# Refining a nanobody against a Streptomyces acetyltransferase

The target was a GNAT family acetyltransferase from Streptomyces, and the binder was a nanobody. All structures and binding effects described here were predicted by computer, and none was measured in a laboratory.

Target sequence: MTPVLHTERLTFRPYRPEDEDVFVALLRDEEVCRWMGQERVPEADLRTLFRAILTDVYPQHRFDVWGLWREEVYVGHAEVKKTGNADGHELITALAPQYWGRGLGTEVVRGLLRHAADNLGRKEAYGMVGADNTASLAMCRRLGFRHVRDVVGDDGTVTRLVVIPTTDPD

Starting nanobody: QVQLQESGGGLVQAGGSLRLSCAASGYTVDEYVNGWYRQAPGKEREFVAAISISGKLEYADSVKGRFTISRDNAKNTVYLQMNSLKPEDTAVYYCAALDIDGDYRFYWGQGTQVTVSS

Structure prediction before any mutation:
């Protein structure tokens, strides 16, 4: 049910069993963990998560999850899923650090917005961005995201809920 | 608030058996992926067994044929039956729950010690 998507430089492909190692390597990268606002977790935890995507998420059509590929090179991860922070869907992205600063993050978000509009029938999409993640917040402003509210976690961390129309993203 | 509490650990001779229990609250055990992990001193936590939301079972190669994970929805409890125990199985065993619809957050119990003597 999760479709293959294409942008100018990237293919968004549903994960296959052989992608487990690249997924684990991405999400254990310390800079990626900081970007996502997550502590680095044991490898075994990420392998359980990856296998749950294959065994539960795809078969039950719970949400959309992709590996991001530039030809045969894995560059990142993307999701579109319902959020508990709003009546709508959240966009989630992570790119390997060597691909930052090349406009690929913007390209991924635009690909996800097109998918949300065309395949999910959504007029808006959301993001959750750590309040101290100035680079991600700057990207969100350039894309046209609007701040909706702050969400304070149980540990006192502050995350910004942001929203953007799915149509006419430019 | 998700909470997990393990019980059933202890000292057992090699070849023996133990059953670990994980009492869950704050969710029902068929809503999340549930699993067992273990950690020996100085090592990273390793996977032991999992039961998916749909009920599919998964085991680490080192425990296949010896360990069985199960869940009881009525008692909201996850079990690990450990048979043919070896000294290499000595570790703190943790019950875990994974909310795949959320932020990929794992919830952990406090752990129960299993010690297998030769």
């Amino acid at each position: 049910m999760t479709p293959v998507l294409h942008t100018e430089r990237l293919t968004f492909r549903p994960y296959r069993p052989e992608d487990e190692d690249v997924f684990v390597a991405l999400l254990r990268d310390e800079e990626v963990c900081r970007w996502m606002g997550q502590e680095r977790v044991p490898e075994a935890d990420l392998r359980t998560l990856f296998r749950a995507i294959l065994t539960d998420v795809y078969p039950q059509h719970r949400f959309d999850v992709w590996g991001l590929w530039r030809e045969e090179v894995y560059v990142g991860h993307a999701e579109v899923k319902k959020t508990g922070n709003a009546d709508g869907h959240e966009l989630i992205t992570a790119l390997a650090p060597q691909y930052w600063g090349r406009g690929l993050g913007t390209e991924v978000v635009r690909g996800l917005l097109r998918h949300a509009a065309d395949n999910l029938g959504r007029k808006e999409a959301y993001g959750m961005v750590g309040a101290d993640n100035t680079a991600s917040l700057a990207m969100c402003r350039r894309l046209g995201f609007r701040h909706v509210r702050d969400v304070v976690g149980d540990d006192g961390t502050v995350t910004r809920l942001v929203v953007i129309p799915t149509t006419d993203p430019d | 608030q998700v909470q997990l509490q393990e019980s059933g650990g202890g000292l057992v001779q090699a070849g023996g058996s133990l059953r670990l229990s994980c009492a869950a609250s704050g969710y029902t055990v068929d809503e999340y992926v549930n699993g067992w992990y273990r950690q020996a001193p100085g090592k990273e936590r390793e996977f032991v067994a999992a039961i998916s939301i749909s009920g599919k079972l998964e085991y680490a190669d080192s425990v296949k044929g010896r360990f069985t994970i199960s869940r009881d929805n009525a008692k909201n409890t996850v079990y690990l039956q450990m048979n043919s125990l070896k000294p290499e199985d000595t570790a703190v065993y943790y019950c875990a729950a994974l909310d795949i619809d959320g932020d990929y957050r794992f919830y952990w119990g406090q752990g129960t010690q299993v010690t297998v003597s030769s």

Residues are numbered sequentially along each chain, not by an antibody scheme. The nanobody's CDR2 loop hydrogen-bonded to target D56 and formed a salt bridge with target R51. CDR3 lay across target T48, L49, V57 and F63, reaching the charged R62, E79 and K81. The framework also took part: Y37 hydrogen-bonded to target T48, while E44 and R45 paired with target R28 and D45, respectively.

## 1. F106Y

In CDR3, F106 rested against target D45 and T48. Mutating it to tyrosine left predicted affinity about the same, so phenylalanine stayed. Y106 hydrogen-bonded to the backbone of target D45, but it no longer packed against target T48, and binder W108 lost its contact. These changes may have cancelled out.

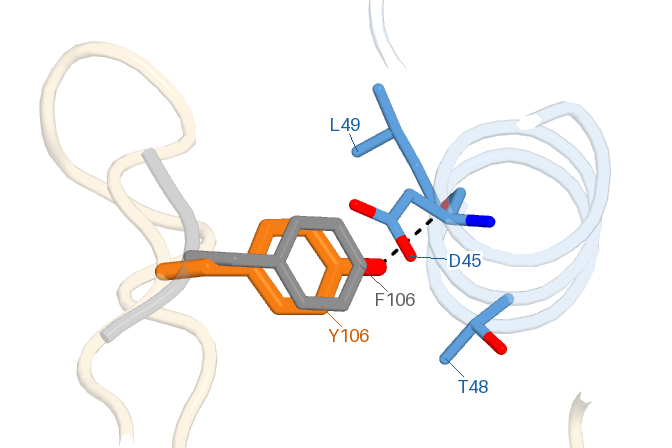
F106Y beside target D45, T48 and L49, with the old side chain gray, the new one orange and target residues blue. Throughout, dashed lines are the polar contacts of just the one model drawn; the discussion ignores those that don't recur across predictions.

## 2. L98N

Binder L98, which lay against target T48 and L49, became asparagine. Predicted affinity fell, and the mutation was dropped. N98 only grazed target L49, suggesting that a polar amide could not replace leucine's hydrophobic packing.

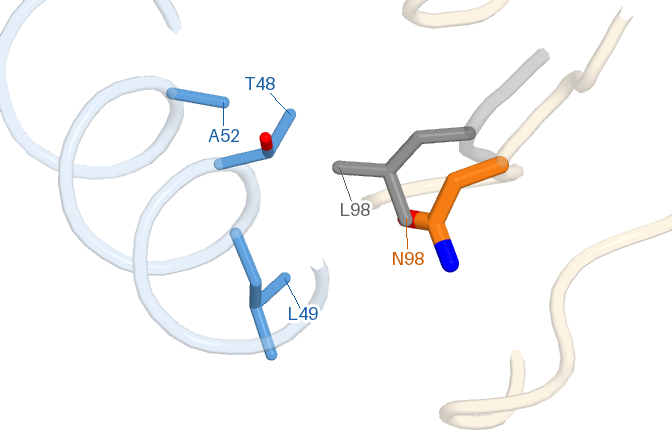
L98N with target T48, L49 and A52.

## 3. V33Y and S52N

This step paired V33Y in CDR1 with S52N in CDR2. V33 had brushed target T48, A52 and D56, and S52 had hydrogen-bonded to that aspartate. Predicted affinity fell sharply, and neither was kept.

Y33 packed against target T48 and A52, and N52 bonded to target T55 and D56, but binder S54 lost its backbone hydrogen bond. The larger side chains may have displaced CDR2.

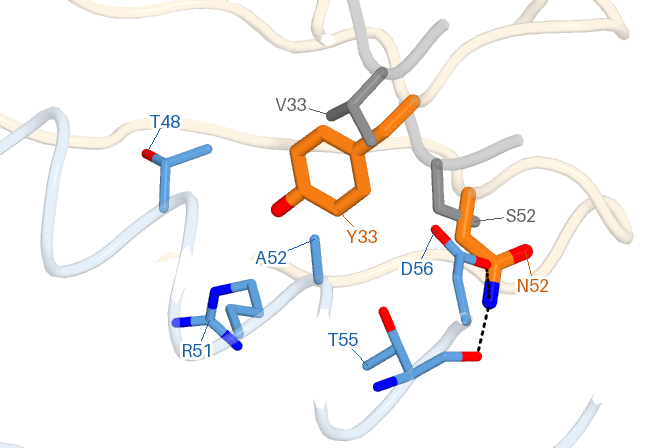
V33Y and S52N with target T48, R51, A52, T55 and D56.

## 4. S52R and E58N

S52R replaced the serine bonded to target D56, while E58N removed the glutamate paired with target R51. The result was a steep fall in predicted affinity, and both were discarded. No reliable bound structure emerged, so crowding by arginine remained only a possible cause.

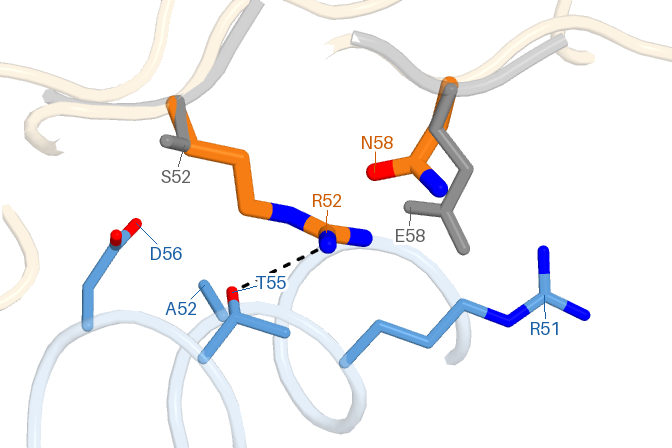
S52R and E58N near target R51, A52, T55 and D56.

## 5. S52V and D101S

S52V again changed the partner of target D56, and D101S removed the charge paired with target R62. Predicted affinity fell far below that of the starting design, which was retained. The complex could not be modelled confidently, and either mutation could have been responsible.

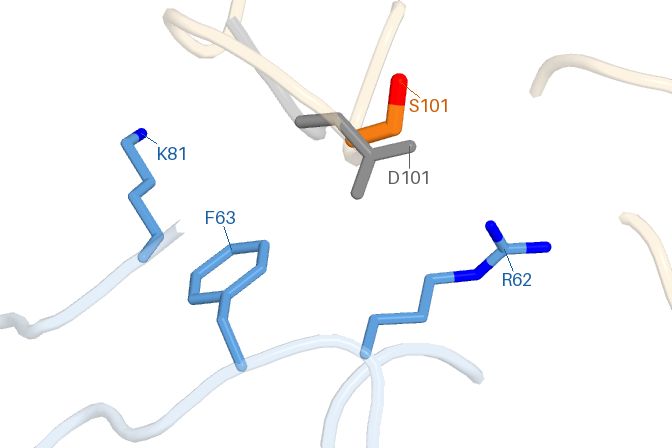
D101S with target R62, F63 and K81.

## 6. K56V

K56 in CDR2 had no lasting contact with the target. With valine in its place, predicted affinity rose, making this the best design so far. V56 settled against target T55, and binder S54 gained a hydrogen bond to target D56. A short nonpolar side chain probably suited the threonine's methyl group better than a flexible lysine did.

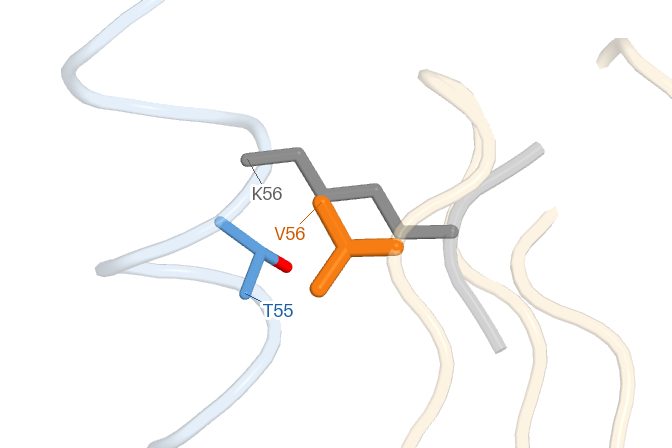
K56V next to target T55.

## 7. S52A and D103G

S52A and D103G were added to the K56V design, in which S52 only skimmed target T55 and D56, and D103 scarcely reached target K81. Predicted affinity rose, and both were carried forward.

The new residues touched the target just as lightly, and binder G102 lost its backbone bond to target K81. The contacts did not explain the gain.

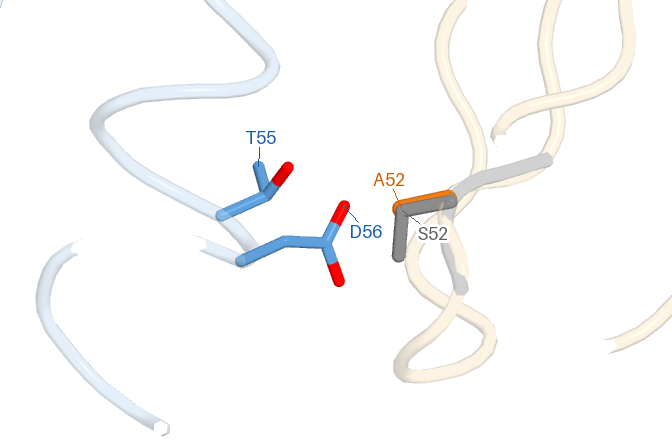
S52A beside target T55 and D56.

## 8. S54G and Y104H

S54G removed a hydroxyl from a residue bonded to target T55 and D56. Y104H changed a ring that lay on target L49, F63 and E79 and hydrogen-bonded to the glutamate. A large fall in predicted affinity ruled the pair out.

H104 kept those contacts and added a bond to target K81, whereas G54 retained only its backbone bond to target D56. The thinner CDR2 network was a plausible cause, though histidine may have contributed.

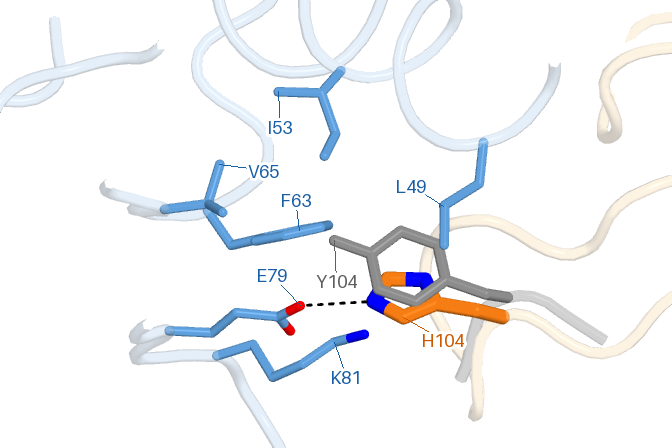
Y104H among target L49, I53, F63, V65, E79 and K81.

## 9. E58Q and F106W

E58Q neutralized a residue that by now hardly met target R51, and F106W enlarged the ring on target D45 and T48. Predicted affinity held roughly steady, so neither was adopted. Q58 packed against target R51 and W106 kept the old ring's partners, but binder L98 lost its packing on target T48, perhaps offsetting any gain.

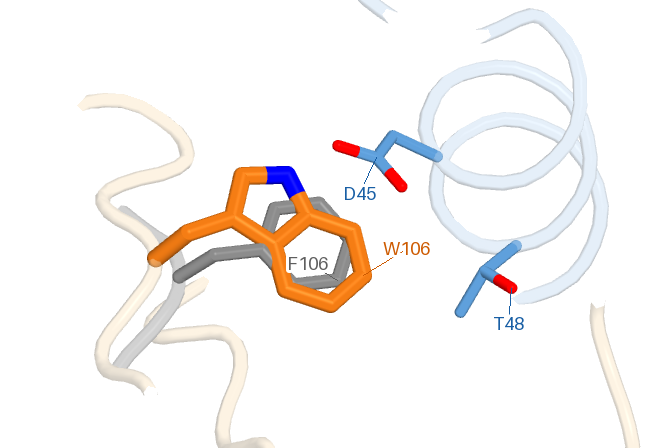
F106W with target D45 and T48.

## 10. L98E

Glutamate replaced binder L98, which sat against target T48. Predicted affinity fell heavily, and leucine stayed. The binding geometry was uncertain, but a charge would probably be costly to bury on this largely nonpolar patch.

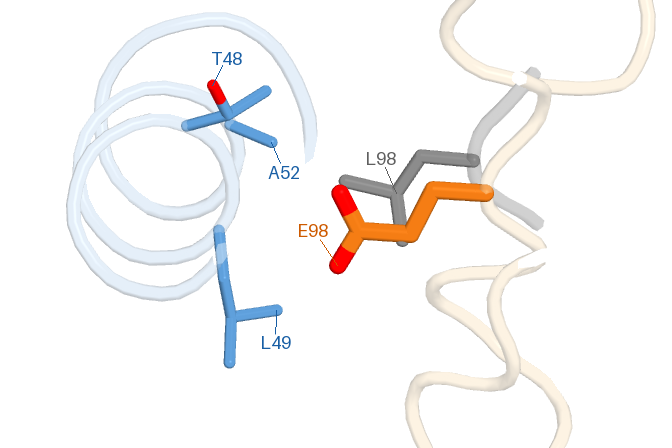
L98E near target T48, L49 and A52.

## 11. S54D

Binder S54, hydrogen-bonded to target D56 and the backbone of target T55, became aspartate. Predicted affinity fell sharply, so the mutation was set aside. There was no dependable structure to inspect, but replacing a hydrogen-bond donor with a negative charge likely repelled target D56.

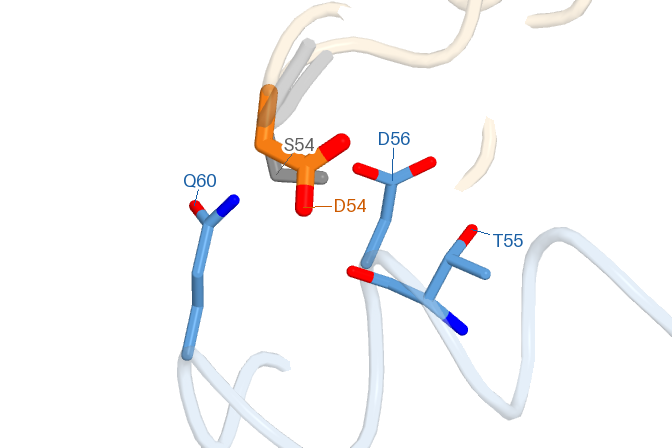
S54D with target T55, D56 and Q60.

## 12. S54T and I100V

S54T added a methyl group to the same partner of target T55 and D56, while I100V shortened a side chain resting on target R62. Predicted affinity rose, and both joined the best design so far.

T54 preserved serine's hydrogen bonds and added packing against target D56 and Q60. V100 touched target V57 as well as R62. A closer fit at either site could have explained the rise.

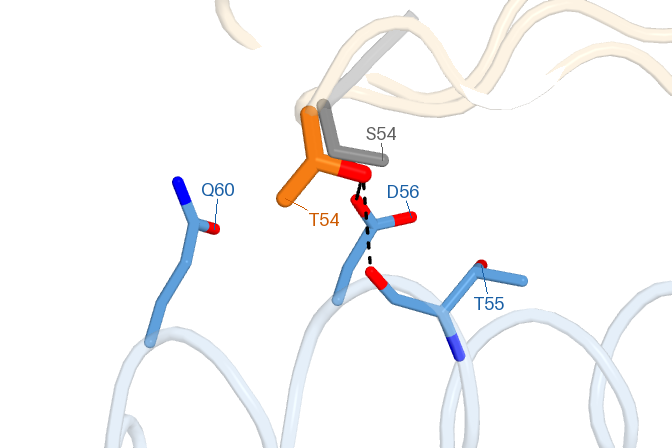
S54T with target T55, D56 and Q60.

## 13. F106D

Aspartate replaced the F106 ring on target D45 and T48. Little changed in predicted affinity, and F106 was kept. D106 touched target V41 and D45, bringing like charges together. Shifts elsewhere, including new packing of binder L98 against target L49, may have compensated, although other contacts were lost.

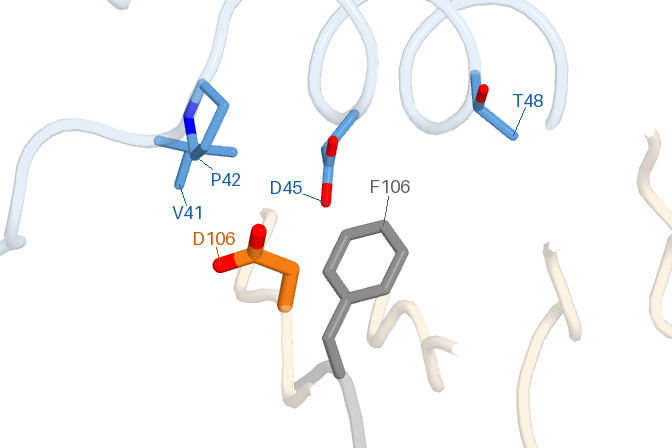
F106D beside target V41, P42, D45 and T48.

## 14. I53M and L98R

Binder I53, which held target D56 through packing and a backbone bond, became methionine, and L98, on target T48, became arginine. Predicted affinity fell a long way, and both were rejected.

M53 kept its hold and reached target R62. R98 lay against target D45 and L49, while binder R45 lost its salt bridge and other framework contacts loosened. The new arginine may have disturbed that region, though it was not tested alone.

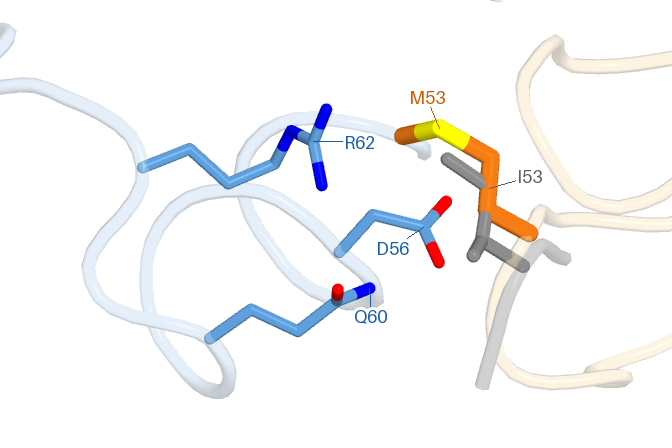
I53M with target D56, Q60 and R62.

## 15. E58Y

Binder E58, once again in a salt bridge with target R51, was mutated to tyrosine. Predicted affinity was essentially unchanged, and glutamate remained. Y58 lay against target R51 and T55, apparently trading charge pairing for packing of similar value.

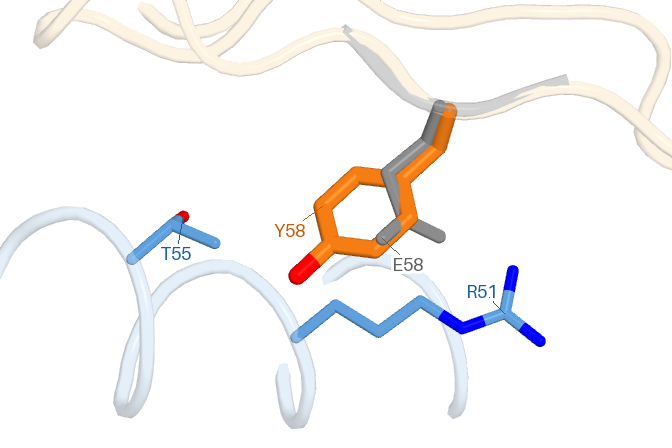
E58Y next to target R51 and T55.

## 16. V100P and D101E

V100P altered the residue on target V57 and R62, and D101E lengthened that arginine's salt-bridge partner. Together they brought a steep fall in predicted affinity and were dropped.

E101 kept the bridge and reached target F63, but P100 lost target R62, and binder E58 lost its bridge to target R51. Proline's rigid backbone or glutamate's extra length may have distorted CDR3.

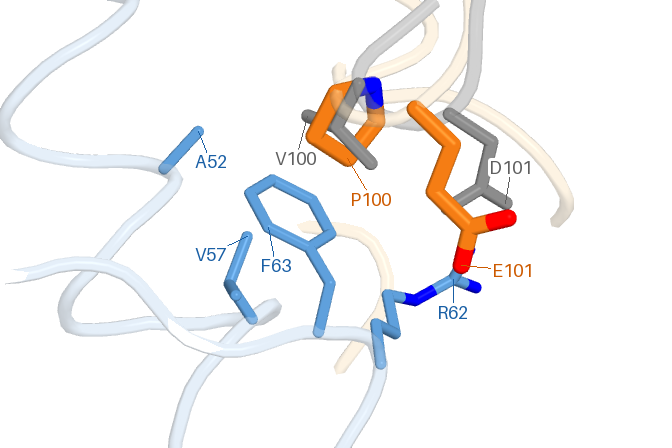
V100P and D101E with target A52, V57, R62 and F63.

## 17. D101W

Binder D101, paired with target R62, became tryptophan. Predicted affinity fell sharply, and aspartate stayed. W101 still leaned on the arginine but could not form a salt bridge, and binder T54 lost its packing against target D56. Both the lost charge and the added bulk may have mattered.

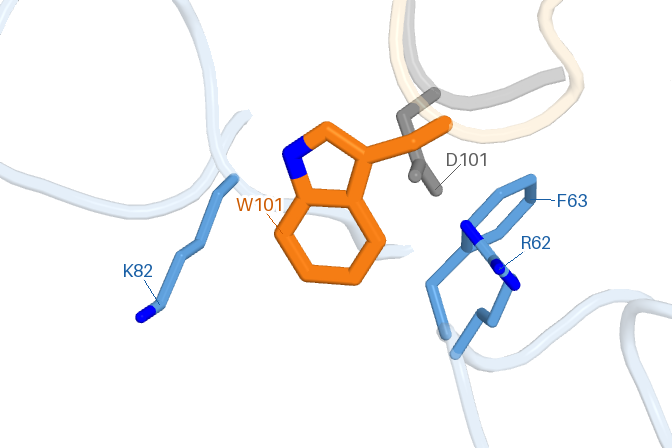
D101W near target R62, F63 and K82.

## The resulting design

The best design overall came from step 12 and carried S52A, S54T, K56V, I100V and D103G. Its predicted affinity was far above the starting level, and its interface was modelled with confidence.

Final nanobody: QVQLQESGGGLVQAGGSLRLSCAASGYTVDEYVNGWYRQAPGKEREFVAAIAITGVLEYADSVKGRFTISRDNAKNTVYLQMNSLKPEDTAVYYCAALDVDGGYRFYWGQGTQVTVSS

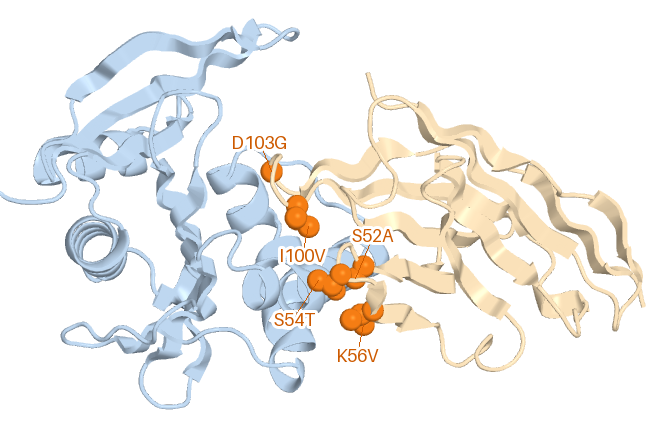
The final complex, with the target pale blue, the binder pale orange and side chains that differ from the start as orange spheres.

## What this target wants from a binder

In CDR2, the predictions favored compact, uncharged residues around target T55 and D56: a small one at binder position 52, a hydroxyl at 54 and valine at 56. Of the retained mutations, only K56V was tested alone.

In CDR3, they favored leucine at 98 against target T48, a branched nonpolar residue at 100, and aspartate at 101 facing target R62. Binder Y104 on the patch around target F63, the backbone of binder I53, and framework Y37 and R45 supplied much of the remaining interface. Binder positions 58 and 106 tolerated varied chemistry without a clear gain.

The predictions argued against polar or charged residues at binder position 98, an acid at 54 and tryptophan at 101. Larger residues at 52, glycine at 54 and proline at 100 also looked worth avoiding, though that evidence came only from paired mutations.